# Mutations at the interface of an antibody Fv with a thioredoxin family protein

The target was a thioredoxin family protein from Campylobacterota, possibly a single domain of it. Its site consisted of a largely helical surface and a neighbouring loop near the N terminus.

Target sequence: MLLLLFELEGFTIENSYNTAQYKALKSNKILLVFLTKKGCSACNKALMKMINSKRLTSLIEKNAVFVLVYRNQEESFPIEMLYTTQYPTLFFLDREELFTCKALRGNINITKTMDCLHP

Starting antibody Fv: VH: QVQLLESGGGLVQPGGSLRLSCAASGFTISSYSVSWVRQAPGKGLEWVSGIVRVIDVAYYADSVKGRFTISRDNSKNTLYLQMNSLRAEDTAVYYCARAPGPVDLPGSLLYWGQGTLVTVSS VL: QSVLTQPPSASGTPGQRVTISCSGSSSKMVDVPVSWYQQLPGTAPKLLIYKDDERPSGVPDRFSGSKSGTSASLAISGLQSEDEADYYCSAIDFDQNTAVFGGGTKLTVL

Folding the sequences together gives this model.
């Protein structure tokens, strides 16, 4: 019992675009796509900064489904719609996969990310 | 119950190598961020290395970069620390430790083993 | 490299409130979650506080954490003799993607 209570903290990060999109559609939440690539030190730094923000992760848990997508991953995702030449890029989609906010690139600003997570 | 058990410590000469093991039970080793932390006799805690689970990337303290390698064997549910080119200042009790939740970074460590002593001496 | 500075010692009498500080270099401390550990002699460290002010299950609420500016604090209210231990803060250094520990504070209960 005590272990279960302790382990129920924080938000989750999806590792499948298709699963995340289905969850966002079902719950009518924002689909928050963190597009990264393997070996990207700046991407890893940005992601860890987001994970450590209590305010941001609370807002993501409430209003979004957060998914981590690698450019060259085996699972297909809409690469032409989610096009970028800068990594990382953070995309904001509604349940119909339409953009709801301008994508954020590079050194992801936490405040701007939170501004985009209000329905 | 979550448990971590370190093994593989011992006496080794400077320049030698040693591999530490940390057997995990009560959780899957690949589902959490994990760290190695050491404590030299009479000294404070020093973070040595960790794996950030969400990106599966290993990081190292400057004092051990190029000499130590952290790894996991998921089939044995075990974390390892390969230590090469050992120096006297590597003498310490080595702990393995696990982050609280699956998305947490390896700097917050909830579950700890009891430690294994490494002595590097001529 | 980031350095976390703690006083080397602290003391109090049973029933008192004691605080232990942890200071980092300037603005980076504001953005970084801080953890606190208790280490009793001959034992592994025990996590008391993480994410600045959250207590894991089983940690008494007389232990509390806070952060203001470039400094974090661990407060122990209702001090007990069994609180005599070493206390460490820790944080992530995002420039190096490593964790760092403070030098530790030896708490003596008089």
């Amino acid at each position: 019992m005590l272990l279960l209570l302790f382990e129920l903290e924080g938000f989750t990060i999806e590792n499948s675009y298709n699963t995340a999109q289905y969850k966002a559609l079902k719950s009518n939440k924002i689909l928050l796509v963190f597009l990264t690539k393997k070996g990207c030190s700046a991407c890893n730094k940005a992601l860890m900064k987001m994970i450590n923000s209590k305010r941001l992760t609370s807002l993501i848990e409430k209003n979004a489904v957060f998914v981590l997508v690698y450019r060259n991953q085996e699972e297909s995702f809409p690469i032409e719609m989610l096009y970028t030449t800068q990594y990382p890029t953070l995309f904001f989609l509604d349940r119909e996969e339409l953009f709801t906010c301008k994508a954020l690139r590079g050194n992801i600003n936490i405040t701007k990310t939170m501004d985009c997570l209000h329905p | 119950q979550v448990q971590l058990l370190e093994s593989g410590g011992g006496l080794v000469q400077p320049g030698g190598s040693l591999r530490l093991s940390c057997a995990a039970s009560g959780f899957t080793i690949s589902s959490y961020s994990v760290s190695w932390v050491r404590q030299a006799p009479g000294k404070g805690l020093e973070w040595v290395s960790g794996i950030v689970r969400v990106i599966d990337v290993a990081y190292y303290a400057d004092s051990v970069k190029g000499r130590f390698t952290i790894s996991r064997d998921n089939s044995k549910n075990t974390l390892y620390l390969q230590m090469n080119s050992l120096r006297a200042e590597d003498t310490a009790v080595y702990y393995c430790a696990r982050a609280p939740g699956p998305v947490d970074l390896p700097g917050s460590l909830l579950y700890w083993g009891q430690g294994t002593l490494v002595t590097v001496s001529s | 490299q980031s350095v976390l500075t703690q006083p080397p010692s602290a003391s109090g009498t049973p029933g008192q409130r004691v605080t232990i500080s942890c200071s980092g270099s300037s603005s980076k401390m504001v953005d970084v979650p801080v953890s606190w550990y208790q280490q009793l002699p001959g034992t592994a460290p025990k996590l008391l506080i993480y994410k600045d002010d959250e207590r894991p299950s089983g940690v008494p609420d007389r232990f509390s954490g806070s952060k203001s500016g470039t400094s974090a604090s661990l407060a122990i209210s209702g001090l007990q003799s069994e609180d005599e231990a070493d206390y460490y803060c820790s944080a992530i250094d995002f420039d190096q993607n490593t964790a760092v520990f403070g030098g530790g504070t030896k708490l003596t209960v008089l």

None of these binders was made or assayed, so all structures and outcomes are computed predictions. Binder residues are marked HC (heavy chain) or LC (light chain), and unmarked residues belong to the target. Numbering is sequential along each chain and follows no antibody scheme.

In the starting model, HC V52, HC Y59, HC L105 and LC N97 surrounded M48, with HC L105 also reaching I51. HC V103 lay against F11, T12 and I13, HC V54 against I13, and HC I55 against N44. LC P33 and LC F94 met N52, while LC D53 and LC E54 formed salt bridges with K54. Each variant was built from, and compared with, the best design up to that point, called the working design.

## Heavy-chain contacts with the helix and loop

Predicted affinity for the HC L105->T + LC Y50->R variant went down. In CDR-H3, leucine had covered M48 and I51. The smaller, polar threonine kept M48 and hydrogen-bonded to N52 but lost I51, perhaps a poor exchange for nonpolar contact. Framework position LC 50 had no stable target contact with either side chain, although its share in the result was not isolated.

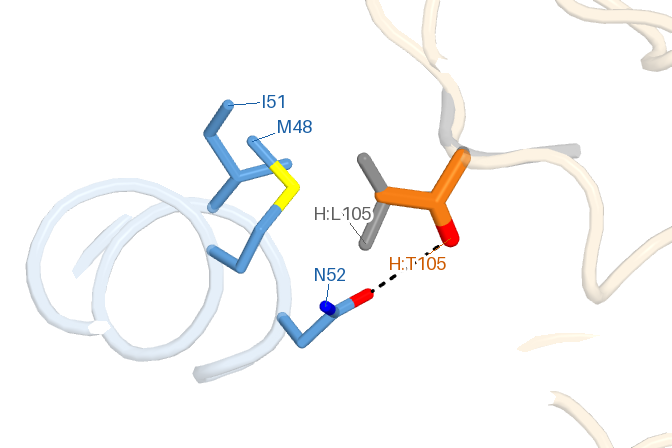
HC L105->T beside M48, I51 and N52, with the old side chain in gray, the new one in orange and target residues in blue. The close-ups each come from a single predicted structure, whose polar contacts are dashed; the description keeps to bonds found in a majority of the models.

HC I55->W + HC Y111->L made the binder far inferior to the working design in predicted binding. HC I55 in CDR-H2 had rested on N44, whereas HC Y111 in CDR-H3 had made no lasting contact. The variant could not be placed reliably on the target. Tryptophan may have been too bulky, or losing the tyrosine may have disturbed CDR-H3.

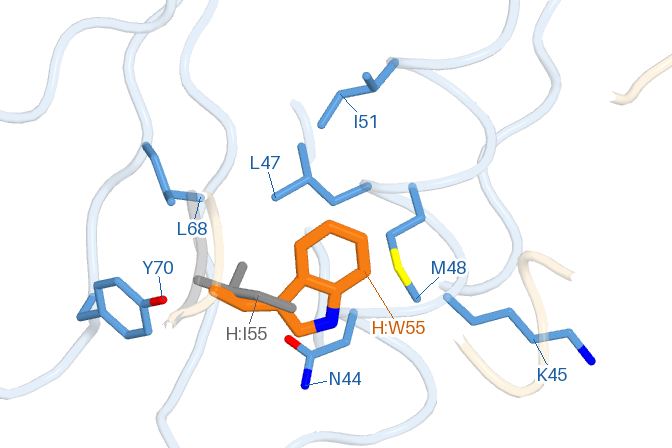
HC I55->W, with the variant laid onto the earlier pose, near target residues including N44, L47, M48 and Y70.

With HC V103->M + HC Y111->R in CDR-H3, the binder was expected to bind less well. The compact valine had fitted against F11, T12 and I13, where a longer methionine might have been harder to accommodate. No dependable pose emerged, however, so contacts could not distinguish this from an effect of the arginine. The starting design remained the working design.

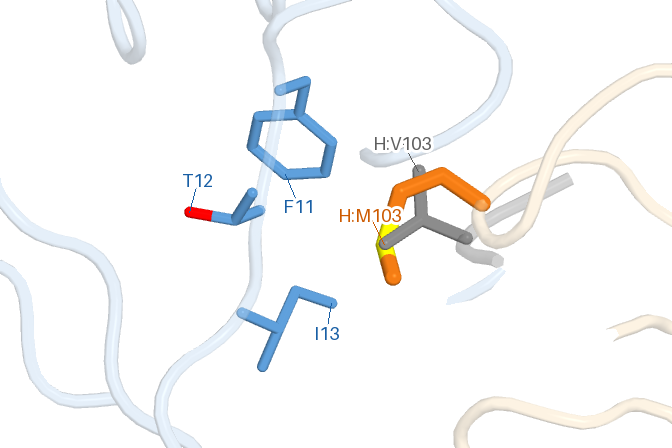
HC V103->M beside F11, T12 and I13.

## Light-chain loops around M48 and N52

Relative to the working design, LC I92->L + LC F94->L was predicted to favor complex formation strongly. In CDR-L3, LC L92 gained packing against N52 that isoleucine had lacked, and LC L94 preserved the N52 contact of the larger phenylalanine. The leucines may together have fitted the helix more closely, though this variant did not separate their effects. Both were carried forward.

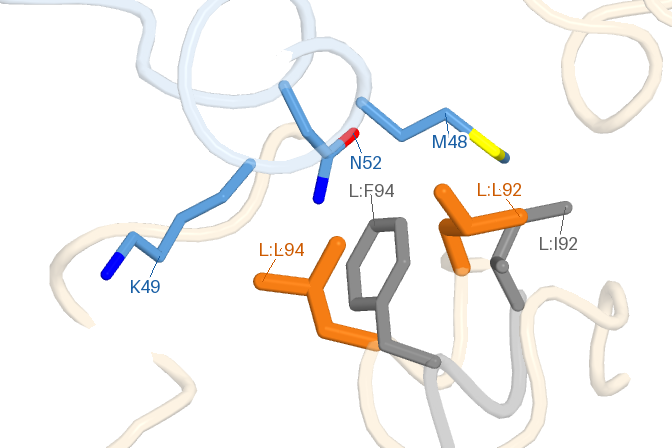
LC I92->L + LC F94->L beside M48, K49 and N52.

Computed affinity rose for the LC N97->P variant. Proline retained the asparagine's contact with M48, and LC L94 now reached M48 too, while contacts of HC I55 with M48 and LC L92 with N52 disappeared. A nonpolar ring that restricts the backbone plausibly suited the methionine and steadied CDR-L3. The mutation joined the working design.

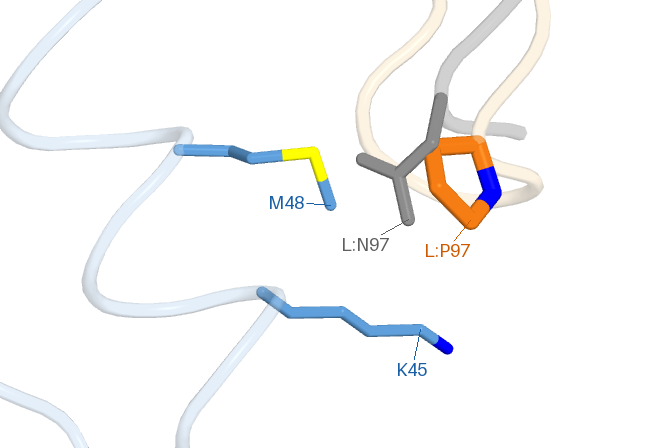
LC N97->P beside K45 and M48.

In modelled binding, LC P33->S + LC D95->S was superior to the working design. The CDR-L1 proline had simply rested against N52. Serine kept that contact and added hydrogen bonding from its own backbone to N52, including the target's main chain, possibly because it has the amide hydrogen that proline lacks. Nearby, LC V30 gained packing with R55, and LC D31 formed a salt bridge with R55 and touched I110.

In CDR-L3, LC S95 only grazed K45, to which the aspartate's backbone had hydrogen-bonded, and LC L94 left N52. The gains thus appeared to centre on CDR-L1, although neither mutation was tried alone. Both were kept.

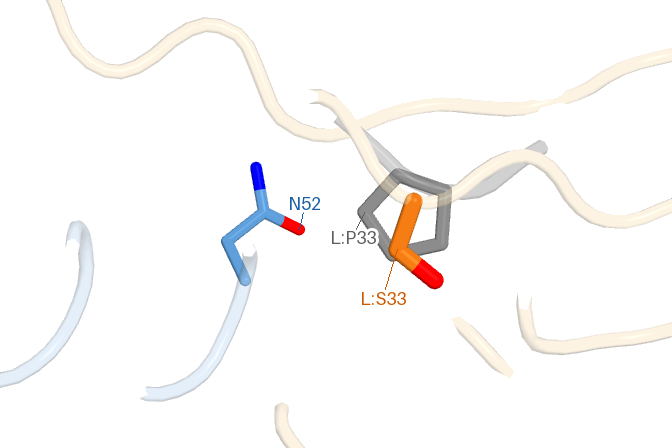
LC P33->S beside N52.

With HC V103->T + LC S33->M in place, predicted binding was about the same. Threonine preserved valine's loop contacts and hydrogen-bonded to the F11 backbone. Methionine kept the main-chain pairing with N52 and extended to K54, but the other hydrogen bond to N52 was lost, as was LC V30's contact with R55. Backbone pairing at LC 33 may have mattered more than the serine side chain. Neither mutation was adopted.

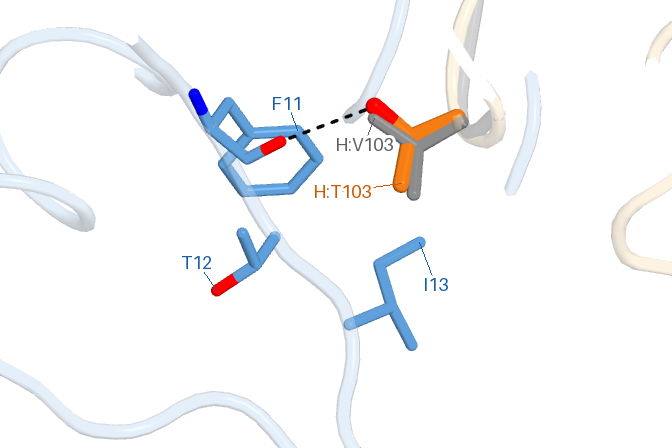
HC V103->T beside F11, T12 and I13.

LC L94->S + LC Q96->N seemed to leave modelled complex formation unaffected and was not retained. Serine still met M48 and K49, suggesting that LC 94 did not need leucine's bulk, and either amide at LC 96 only brushed K45. LC L92 exchanged its packing against N52 for a backbone hydrogen bond.

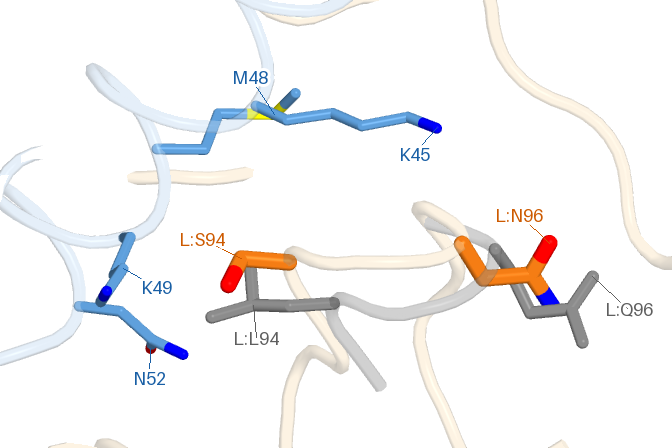
LC L94->S + LC Q96->N beside K45, M48, K49 and N52.

## The nonpolar patch and its borders

Predicted affinity fell for the HC Y59->W + LC E54->G variant, which was set aside. Tryptophan in CDR-H2 stayed against M48, but glycine in CDR-L2 removed a salt bridge with K54. HC V54 gained I13 and I51, while LC P97 lost M48 and LC V30 lost R55. Either the missing charge or crowding by the larger ring could have been responsible.

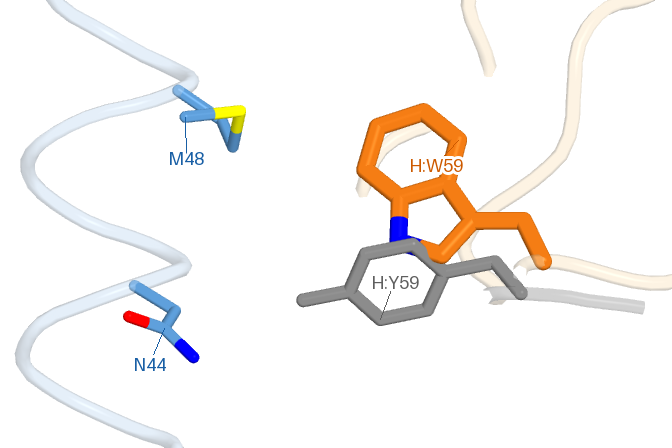
HC Y59->W beside N44 and M48.

HC V103->P + LC L94->V was far inferior to the working design in computed binding. The pose shifted, leaving proline against L8, E9, G10 and F11 rather than F11, T12 and I13, and LC V94 without leucine's hold on M48 and K49. HC P100 and LC Y50 picked up L8, and HC V54 reached I13, but HC Y59 lost M48 and HC L105 lost I51 and N52. Proline may have reshaped CDR-H3, and the new contacts apparently could not replace those on the helix.

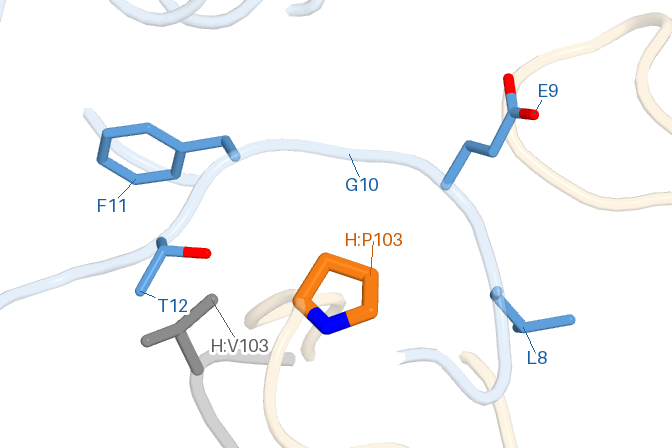
HC V103->P, with the old binder laid onto the new pose, beside L8, E9, G10, F11 and T12.

With HC L105->M alone, the binder was expected to bind more weakly. Methionine reached M48 and I51 but lacked leucine's contact with N52. In addition, LC D31 lost its hydrogen bond and packing with S53, and LC V30 left R55. Together with the earlier threonine variant, this suggested that leucine's size and branching suited a position spanning M48, I51 and N52. Leucine stayed.

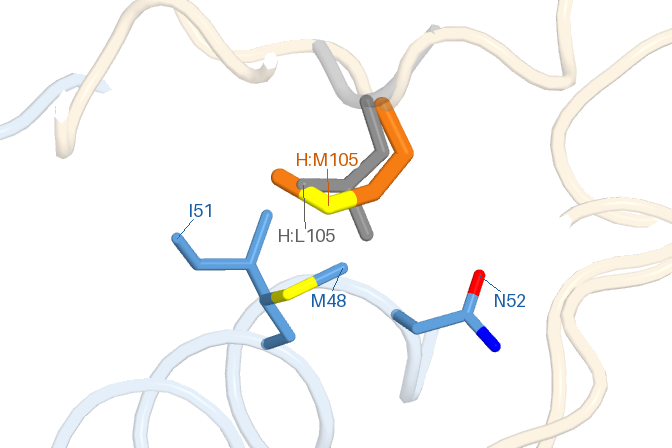
HC L105->M beside M48, I51 and N52.

## The basic edge at K54 and R55

Relative to the working design, LC V30->A + LC E54->D left predicted complex formation essentially unchanged and was not adopted. The shorter aspartate preserved the salt bridge with K54. Alanine no longer reached R55, and LC D31 lost packing with S53 and I110, suggesting that these peripheral contacts contributed little.

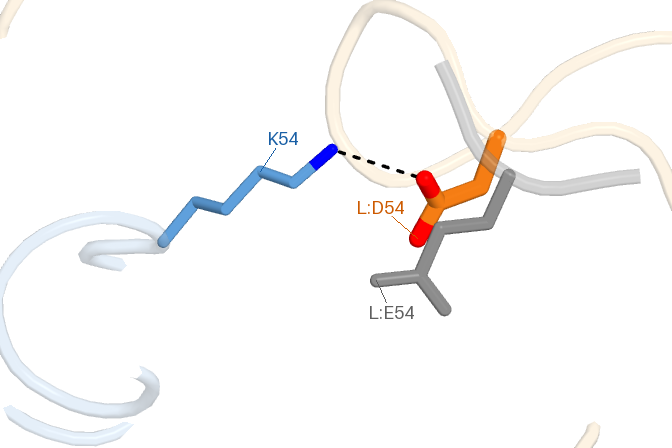
LC E54->D beside the target's K54.

Computed affinity dropped sharply for the LC D31->I + LC L92->D variant. LC D31 had paired with R55, hydrogen-bonded to S53 and rested against S53 and I110, while LC L92 had met N52. Neither replacement held a stable contact. LC S33 also lost its hydrogen bonds to N52, and new packing by HC V54, LC V32 and LC E54 did not compensate. Removing a complementary charge and introducing one at a packing position could both have hurt, and neither change was kept.

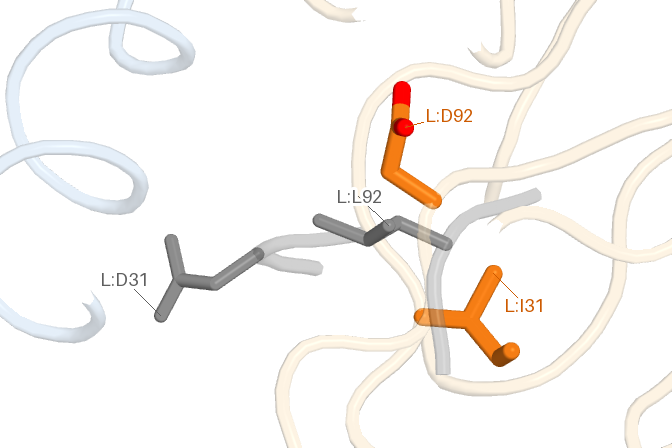
LC D31->I + LC L92->D, with the old binder laid onto the new pose.

## Side chains facing M48, N52 and the F11 loop

In predicted binding, HC Y59->F was on par with the working design. Phenylalanine lay against M48 as tyrosine had, implying that the ring supplied the useful contact and the hydroxyl was dispensable. The working design retained tyrosine.

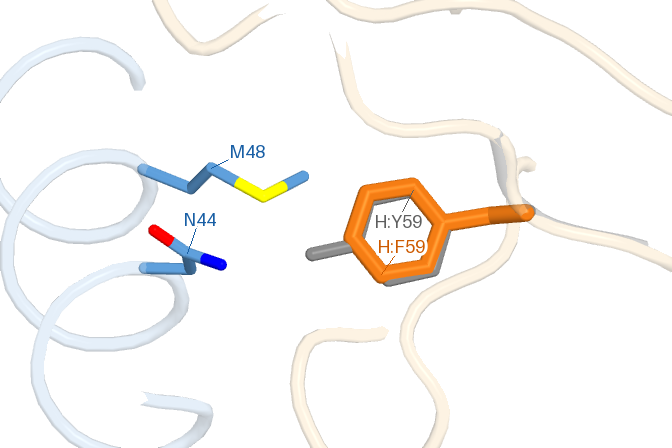
HC Y59->F beside N44 and M48.

With HC V103->T alone, the binder was expected to bind about equally well. Threonine, similar in shape to valine, again contacted F11, T12 and I13 and bonded to the F11 backbone, while HC V54 gained I13. The hydrogen bond may only have repaid the cost of removing water from the hydroxyl. Valine was kept.

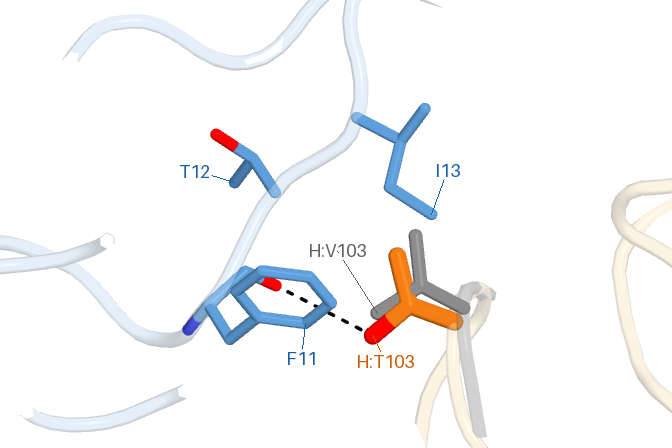
HC V103->T with F11, T12 and I13.

HC V103->T + LC L92->I appeared to leave computed complex formation unaffected and was not carried forward. Threonine behaved as before, while the restored isoleucine only skimmed M48 and N52 in place of leucine's firmer contact with N52. Because threonine alone had been neutral, LC 92 seemed to accept either isomer. This hinted that replacing LC F94 had driven the earlier CDR-L3 gain, although the surrounding sequence had since changed.

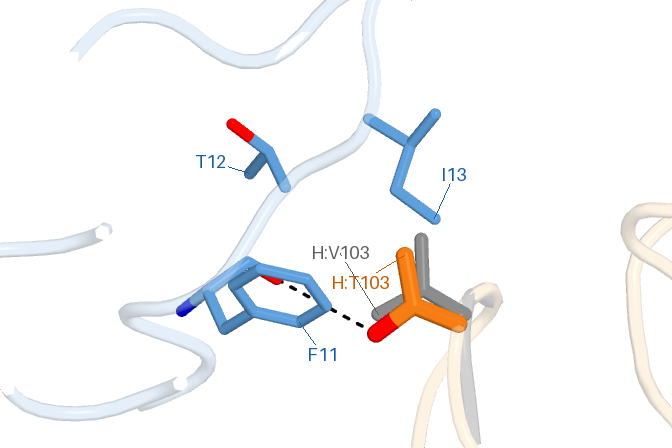
HC V103->T next to F11, T12 and I13.

## CDR-L1 opposite S53 and R55

Predicted affinity for the LC V30->L + LC D31->L variant fell steeply. Neither leucine engaged the target consistently, so the former contacts with R55, S53 and I110 vanished. LC S33 lost its hydrogen bonds to N52 and HC L105 its packing there, although LC V32 gained N52 and HC V54 gained I13. Both variants with a nonpolar residue at LC 31 had thus disrupted the same network, implicating the aspartate without isolating it. The variant was discarded.

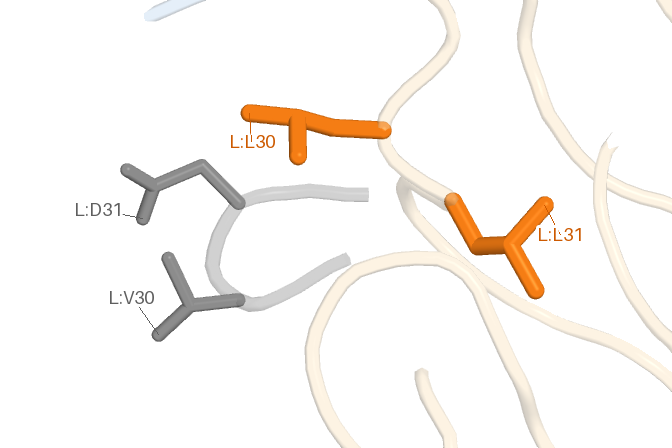
LC V30->L + LC D31->L, with the old binder laid onto the new pose.

## The interface as a whole

The best design overall carried LC P33->S + LC I92->L + LC F94->L + LC D95->S + LC N97->P, with an unchanged heavy chain. It was predicted to bind far better than the starting Fv, and its interface was modelled with confidence.

Final sequence: VH: QVQLLESGGGLVQPGGSLRLSCAASGFTISSYSVSWVRQAPGKGLEWVSGIVRVIDVAYYADSVKGRFTISRDNSKNTLYLQMNSLRAEDTAVYYCARAPGPVDLPGSLLYWGQGTLVTVSS VL: QSVLTQPPSASGTPGQRVTISCSGSSSKMVDVSVSWYQQLPGTAPKLLIYKDDERPSGVPDRFSGSKSGTSASLAISGLQSEDEADYYCSALDLSQPTAVFGGGTKLTVL

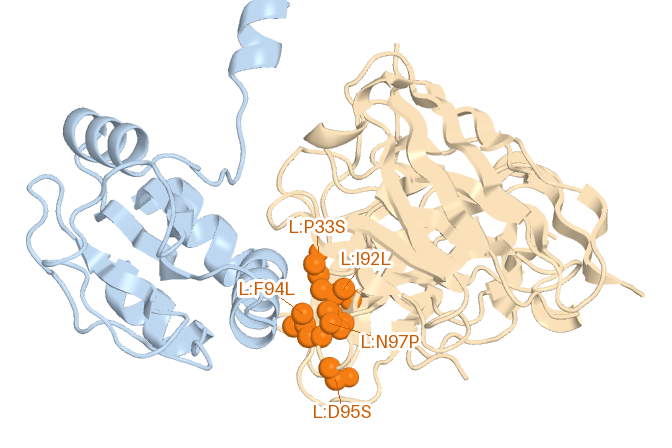
The final complex, with the target in pale blue, the binder in pale orange and side chains that differ from the start as orange spheres.

The predictions favored a nonpolar surround for M48, formed by HC V52, tyrosine or phenylalanine at HC 59, leucine at HC 105 and proline at LC 97, with HC I55 alongside on N44. Leucine or serine served at LC 94, and leucine or isoleucine at LC 92. The loop from F11 to I13 was best matched by a small, branched valine or threonine at HC 103.

On the polar side, they favored a residue at LC 33 whose backbone could hydrogen-bond to N52, aspartate at LC 31 facing S53 and R55, and acidic CDR-L2 residues facing K54, with either aspartate or glutamate at LC 54.

They disfavored methionine at HC 105. On the less direct evidence of paired mutations, they also argued against nonpolar residues at LC 31, aspartate at LC 92, glycine at LC 54, tryptophan at HC 55 or HC 59, threonine at HC 105, and proline or methionine at HC 103. The preferred binders combined a close fit around M48 with hydrogen bonding at N52 and complementary charge at K54 and R55.